Fitting a minibinder to a DUF4336 protein

The surface this binder covers is a mostly helical patch of leucines and prolines, with two arginines and a tyrosine among them. It belongs to a DUF4336 domain-containing protein from Alphaproteobacteria. All structures and outcomes here are computed predictions, plausible but untested by experiment.

Target: MRKSRLRLDHDLAGAAPEPWAGEIEQRVVPGAGGFREVAFFHQPSRSLLLTDLVQNLEPGKLPPLVRPLARLAGVTAPEGGTPAYLRALLRLRRRDAAEAARQMLAWQPERVIFAHGAWFELDGTAALRRALSWLLR

Starting binder: MSLFKKAFFDDENFDKRLKDFSKFMKDPPNEAGKEFKENFGDIDPNSPNYKEELKKRFEEGFELMEEFLKKQQ

A model of the two together, with the target as the first chain:
Amino acid sequence: MRKSRLRLDHDLAGAAPEPWAGEIEQRVVPGAGGFREVAFFHQPSRSLLLTDLVQNLEPGKLPPLVRPLARLAGVTAPEGGTPAYLRALLRLRRRDAAEAARQMLAWQPERVIFAHGAWFELDGTAALRRALSWLLR
Amino acid sequence: MSLFKKAFFDDENFDKRLKDFSKFMKDPPNEAGKEFKENFGDIDPNSPNYKEELKKRFEEGFELMEEFLKKQQ
């Protein structure tokens, strides 16, 4: 039975489970302070699954006091981005984090799904490149 | 979680951000500036506790953001 949500196991670093090999790709995005995020790419749907690396909060859905702070954190729609505190952690591992970002772009995702805010439903590769431009420079 | 607060309230970084914020509030360039004025403009810049009041408001805002994000999970 196919899992509709693409099951994410914390102990599966580096490789997809054997029964789904070739359908799901994985890449660890490392940072300092023990930060790591496992990105999953589902090949048939061309969907990239992230958790906290990219957020895209719609200002109109935010409480008023939160809106200016979300903008300062760099995570507001339509461009989205990586929260400022996480950018600092990723910069301490910049070479490895940037390599992971390039891999995610090389997968050419059509859509990008993440935990917070509006997903990139169309043109996912271009949107992801914009959201992670701070890392790729 | 509380990493937003740690990143913003490091003593050295907070003073620099407070200076930038003050300049931004005097000459807001866009919709973001209006939002800052609406949410922070009631704090009296002549108050002897101005910095402390701003810091408290930022803390309240980041706590609310963390709560909001938890609800979306």
């Amino acid at each position: 039975m196919r899992k509709s949500r693409l099951r994410l196991d914390h102990d599966l670093a580096g490789a997809a489970p054997e029964p789904w090999a070739g359908e799901i790709e994985q890449r660890v995005v490392p940072g300092a302070g023990g930060f790591r995020e496992v990105a999953f790419f589902h090949q048939p749907s061309r969907s990239l699954l992230l958790t906290d690396l990219v957020q895209n909060l719609e200002p109109g859905k935010l409480p008023p006091l939160v809106r200016p702070l979300a903008r300062l954190a760099g995570v507001t729609a339509p461009e989205g981005g990586t929260p400022a505190y996480l950018r600092a952690l990723l910069r301490l591992r910049r070479r490895d984090a940037a390599e992971a970002a390039r891999q995610m772009l090389a997968w050419q995702p059509e859509r990008v799904i993440f935990a917070h805010g509006a997903w990139f439903e169309l043109d996912g590769t271009a949107a992801l490149r914009r959201a992670l431009s701070w890392l790729l420079r | 979680m509380s990493l937003f607060k740690k990143a913003f309230f490091d003593d050295e970084n907070f003073d620099k951000r407070l200076k930038d914020f003050s300049k931004f509030m005097k000459d807001p360039p866009n919709e973001a500036g209006k939002e800052f004025k609406e949410n922070f403009g009631d704090i009296d810049p002549n108050s002897p506790n101005y910095k402390e009041e701003l810091k408290k408001r930022f803390e309240e805002g980041f706590e609310l953001m963390e709560e909001f994000l938890k609800k979306q999970q």

The binder has 73 residues and four helices. Each design mutates the incumbent, the best binder so far, and is compared with it.

1. Do Arg57 to Ala and Phe62 to Leu make a weaker or stronger partner? Prediction: weaker. In the incumbent, these helix 4 residues rest on the target's Leu65 and Leu69, respectively. The variant has no reliable pose, perhaps because smaller side chains cover those leucines poorly.

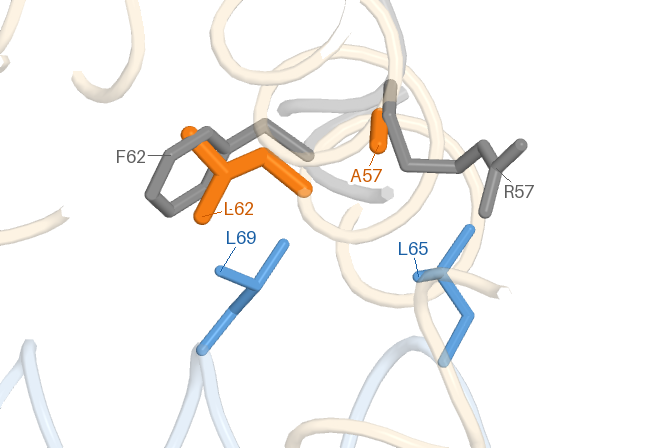
Arg57 to Ala and Phe62 to Leu on the earlier pose, with old side chains gray, new ones orange, and target Leu65 and Leu69 blue. Here and below, any dashes link polar atoms that lie close in one sampled model; the text counts only contacts that most of the models share.

2. Do Glu35 to Asp and Gly61 to Ala improve binding, or are they a liability? Prediction: they improve it. On helix 3, Glu35 forms a salt bridge with target Arg71, while the shorter Asp pairs with both Arg67 and Arg71. On helix 4, Ala61 adds a methyl against target Leu65 and Leu69, which glycine only grazes. Either could help, and both carry forward.

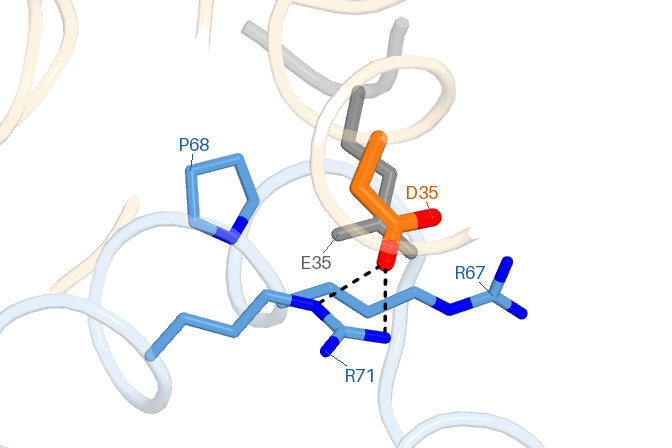
Glu35 to Asp beside target Arg67, Pro68 and Arg71.

3. Does Asp35 to Asn leave affinity intact? Prediction: no, it drops sharply. Asn is about the same size but uncharged, so it cannot keep the salt bridges to the target's arginines, and no dependable pose emerges. The negative charge seems to be what matters.

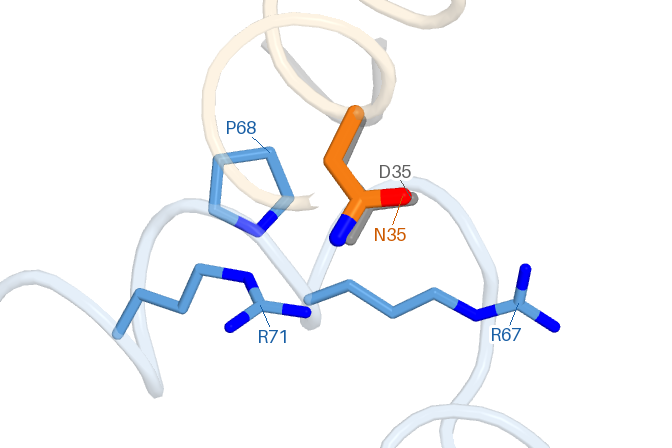
Asp35 to Asn with target Arg67, Pro68 and Arg71.

4. How do Ala32 to Gly and Asn39 to Leu affect recognition of the target? Prediction: it suffers badly. Ala32 touches target Arg71, and Asn39 hydrogen-bonds to the backbone of target Pro64 and Leu65. Leucine's side chain cannot make those bonds, and glycine may loosen helix 3. With the pose uncertain, either could be responsible.

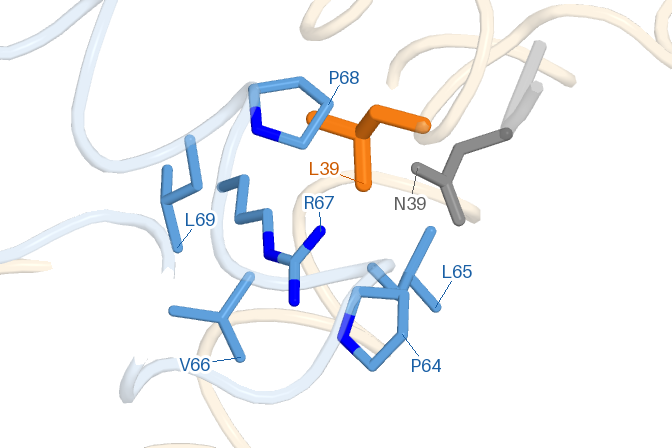
Asn39 to Leu on the earlier pose, beside target Pro64 through Leu69.

5. Suppose we introduce Glu31 to Pro: what happens to binding? Prediction: it stays about where it is. Both side chains merely brush target Arg71, so there seems little to lose, although binder Asp35 slips off target Pro68. The incumbent stays.

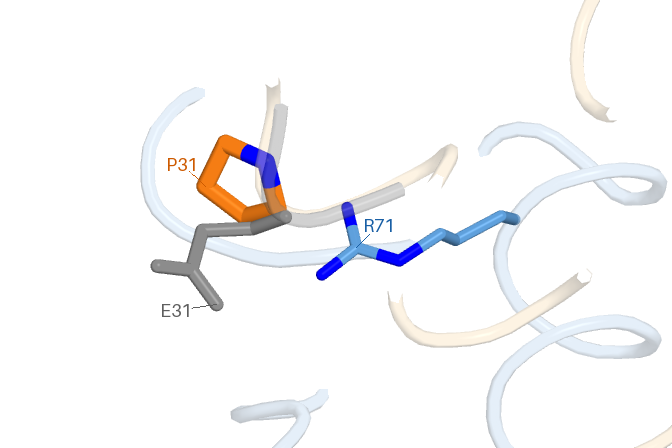
Glu31 to Pro near target Arg71.

6. Quick check on Ala7 to Tyr: gain, loss, or wash? Prediction: a large gain. Alanine on helix 1 reaches only target Tyr85, while tyrosine spans Ala84, Tyr85 and Ala88. The target's small alanines probably leave room for a broad ring, and the added coverage appears to outweigh a few contacts lost elsewhere. Tyr7 joins the incumbent.

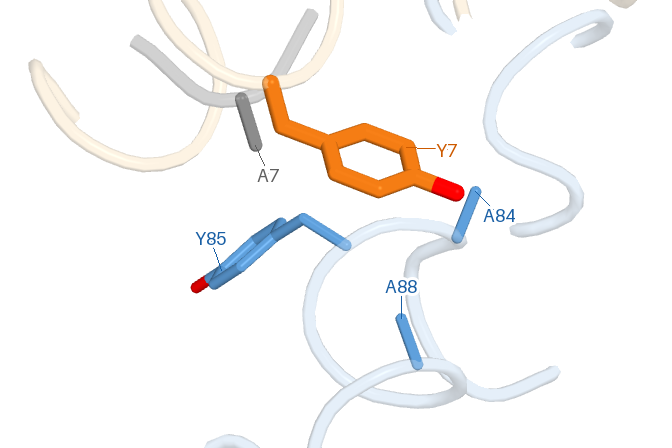
Ala7 to Tyr against target Ala84, Tyr85 and Ala88.

7. With Tyr7 in place, does Glu31 to Pro make a weaker or stronger partner? Prediction: weaker. Position 31 still only skims target Arg71, so the contacts don't explain the drop. A mutation tolerated in one background can be costly in the next.

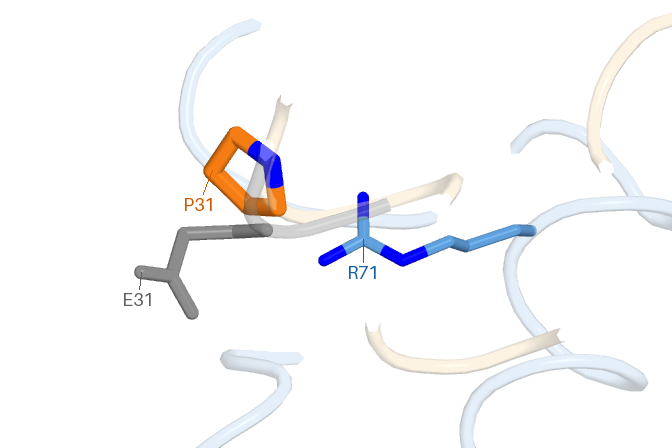
Glu31 to Pro in the Tyr7 binder, near target Arg71.

8. Do Phe21 to Ala and Ala61 to Gly help binding, or hurt it? Prediction: they hurt it greatly. Ala21 on helix 2 actually meets target Leu72, which Phe21 hardly reaches. But Gly61 gives up the packing on target Leu65 and Leu69, and binder Asp35 loses its bridge to target Arg67. Removing a large ring may also unsettle the binder's fold.

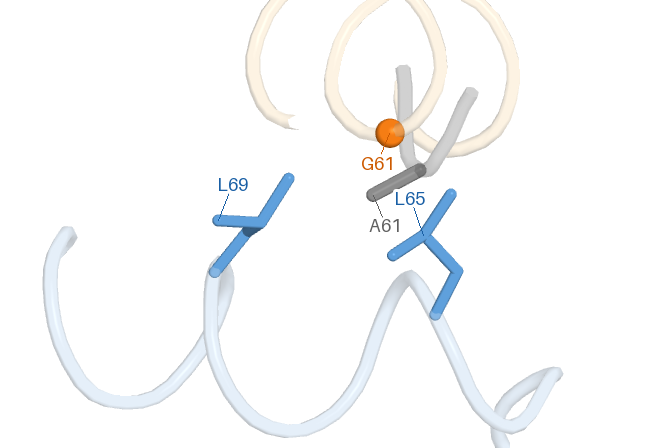
Ala61 to Gly beside target Leu65 and Leu69.

9. Does affinity survive Phe4 to Met and Phe8 to His? Prediction: yes, it is roughly intact. Phe4 lies against target Leu69, Ala73 and Tyr85, and Phe8 against Leu69 and Leu72. Neither replacement keeps a steady contact. New packing by binder Lys6 on target Tyr85, and binder Tyr7 on target Ala73, may compensate. Neither mutation is kept.

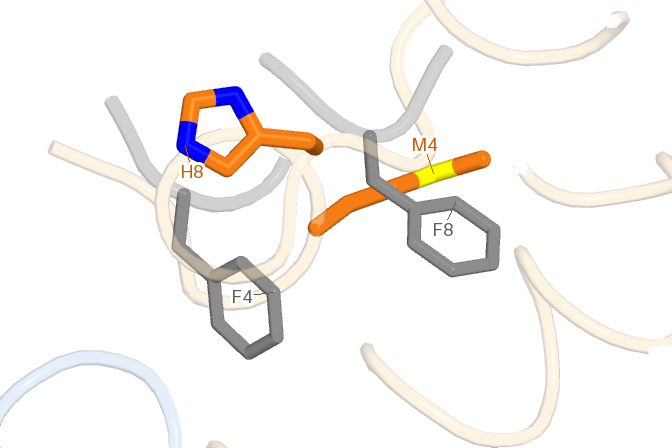
Phe4 to Met and Phe8 to His, with the old binder laid onto the new pose and no target residue close enough to draw.

10. What does Phe21 to Trp do for recognition? Prediction: it suffers greatly. The faint contact with target Leu72 disappears, and binder Phe58 comes off target Leu69. A few contacts form elsewhere, so the size of the loss is hard to explain. Phenylalanine may be the right size to support the helices that do the binding.

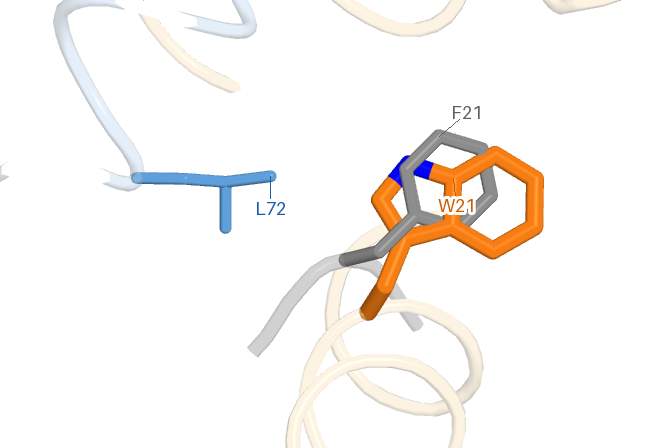
Phe21 to Trp near target Leu72.

11. Say we introduce Ala32 to Glu and Phe40 to His: where does binding go? Prediction: far down. Ala32 sits against target Arg71 and Phe40 covers target Leu65 and Pro68, but the variant cannot be placed with confidence. Glutamate might crowd its spot despite the attractive charge, and polar histidine may suit the greasy patch poorly.

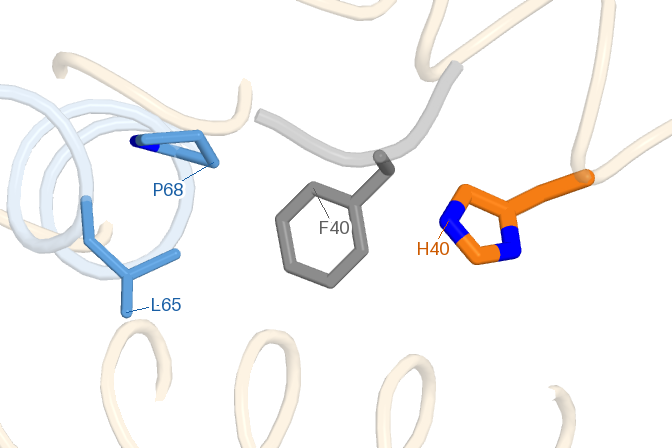
Phe40 to His on the earlier pose, beside target Leu65 and Pro68.

12. Phe62 to Val with Leu64 to Val: gain, loss, or wash? Prediction: a large loss. Val62 still touches target Leu69, while position 64 moves from target Leu65 to Pro63 and Val66. Binder Phe40 also leaves Leu65. Valine is smaller and, branching close to the backbone, less comfortable in helices, so helix 4 may lose both coverage and stability.

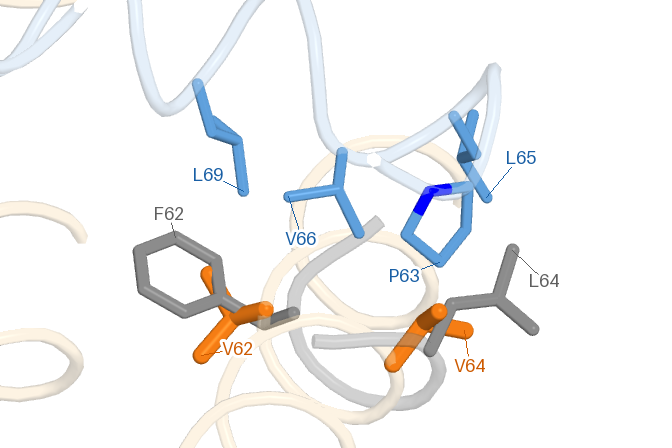
Phe62 to Val and Leu64 to Val with target Pro63, Leu65, Val66 and Leu69.

13. Is the Arg57 to Val variant a weaker or stronger partner? Prediction: much weaker. Arginine lies against target Leu65, which valine scarcely reaches, and binder Phe40 loses that leucine too. Binder Glu60 picks it up, apparently to little benefit. Arginine's long hydrocarbon stem probably does the packing, which also fits the earlier design containing Ala57.

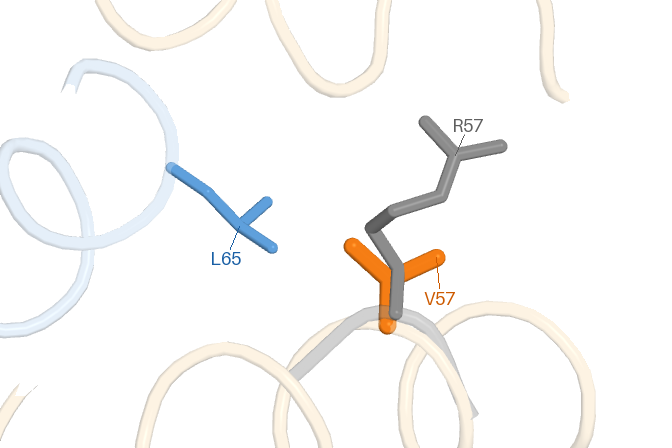
Arg57 to Val beside target Leu65.

14. Are Asp35 to Glu and Ala61 to Phe an improvement or a liability? Prediction: a severe liability. Asp35 bridges the target's two arginines and Ala61 nestles against its Leu65 and Leu69, while the variant has no trustworthy pose. Since Glu35 forms a salt bridge in the starting binder, crowding by Phe61 is the likelier cause, though it is not tested alone.

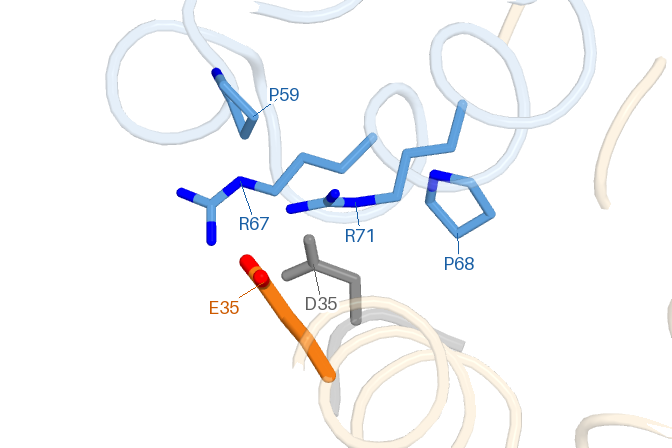
Asp35 to Glu on the earlier pose, with target Pro59, Arg67, Pro68 and Arg71.

15. Do Phe4 to Met and Phe68 to Trp leave affinity unchanged? Prediction: no, it increases. Met4 keeps target Tyr85 but lets go of Leu69 and Ala73. Trp68, like the Phe it replaces, packs on target Leu62 and Pro63, and it adds a hydrogen bond to the backbone of target Lys61. Tryptophan's ring NH offers a plausible explanation, but the two mutations are not separated. Both carry forward.

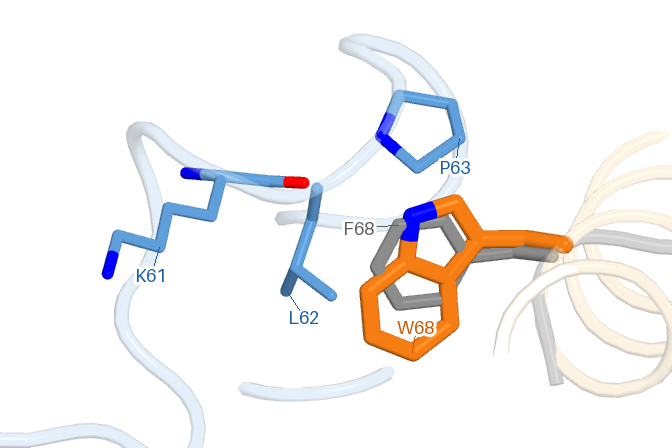
Phe68 to Trp against target Lys61, Leu62 and Pro63.

16. How does recognition respond to Glu31 to Pro and Phe58 to Tyr? Prediction: it suffers heavily. Glu31 barely reaches target Arg71 and Phe58 rests on target Leu72, but the variant's pose is unresolved. Tyrosine may push a hydroxyl into nonpolar surroundings, although Pro31 has already been costly alongside Tyr7.

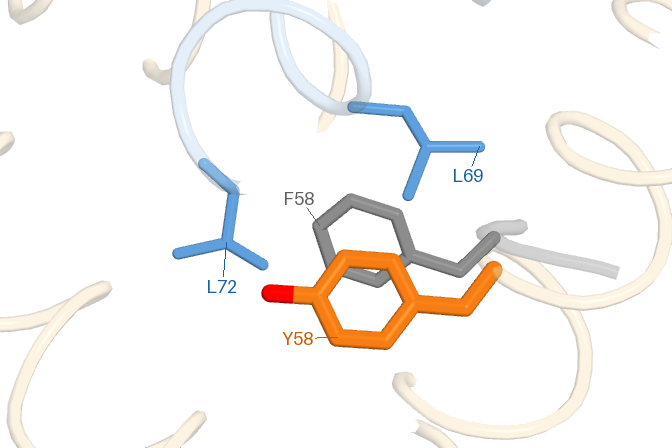
Phe58 to Tyr near target Leu69 and Leu72.

The best binder is design 15, with a confidently modelled interface and predicted binding far better than at the start. It carries Phe4 to Met, Ala7 to Tyr, Glu35 to Asp, Gly61 to Ala and Phe68 to Trp.

Final binder: MSLMKKYFFDDENFDKRLKDFSKFMKDPPNEAGKDFKENFGDIDPNSPNYKEELKKRFEEAFELMEEWLKKQQ

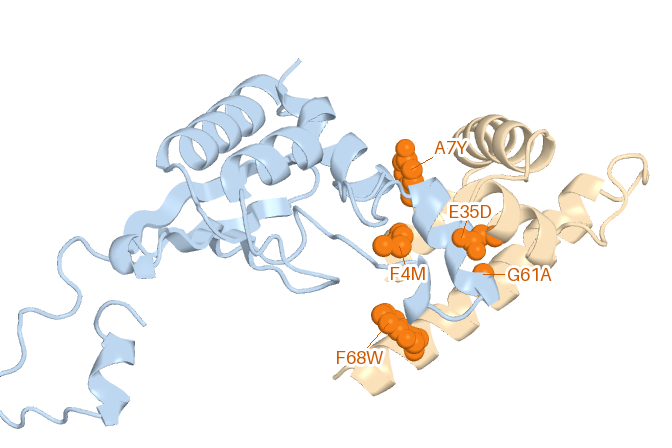
The final complex, with the target pale blue, the binder pale orange and side chains that differ from the start as orange spheres.

So what does this target want? The predictions favor nonpolar cover for its Leu65, Leu69 and Leu72, supplied by binder Phe36, Phe40, Phe58, Phe62, Leu64 and Met65, together with a small Ala61 and the long stem of Arg57. They also favor a broad ring at binder position 7 beside target Tyr85, and a negative charge at binder position 35 for the arginines. The best design reaches the target's backbone through Asn39 and Trp68, though neither is tested alone. Binder positions 4 and 8 look more forgiving.

The predictions argue against neutralizing Asp35, shortening Arg57, enlarging Phe21, or putting proline at position 31 once Tyr7 is present. On the weaker evidence of paired mutations, they also discourage bulk at position 61, replacing Ala32, and making the central phenylalanines smaller or more polar.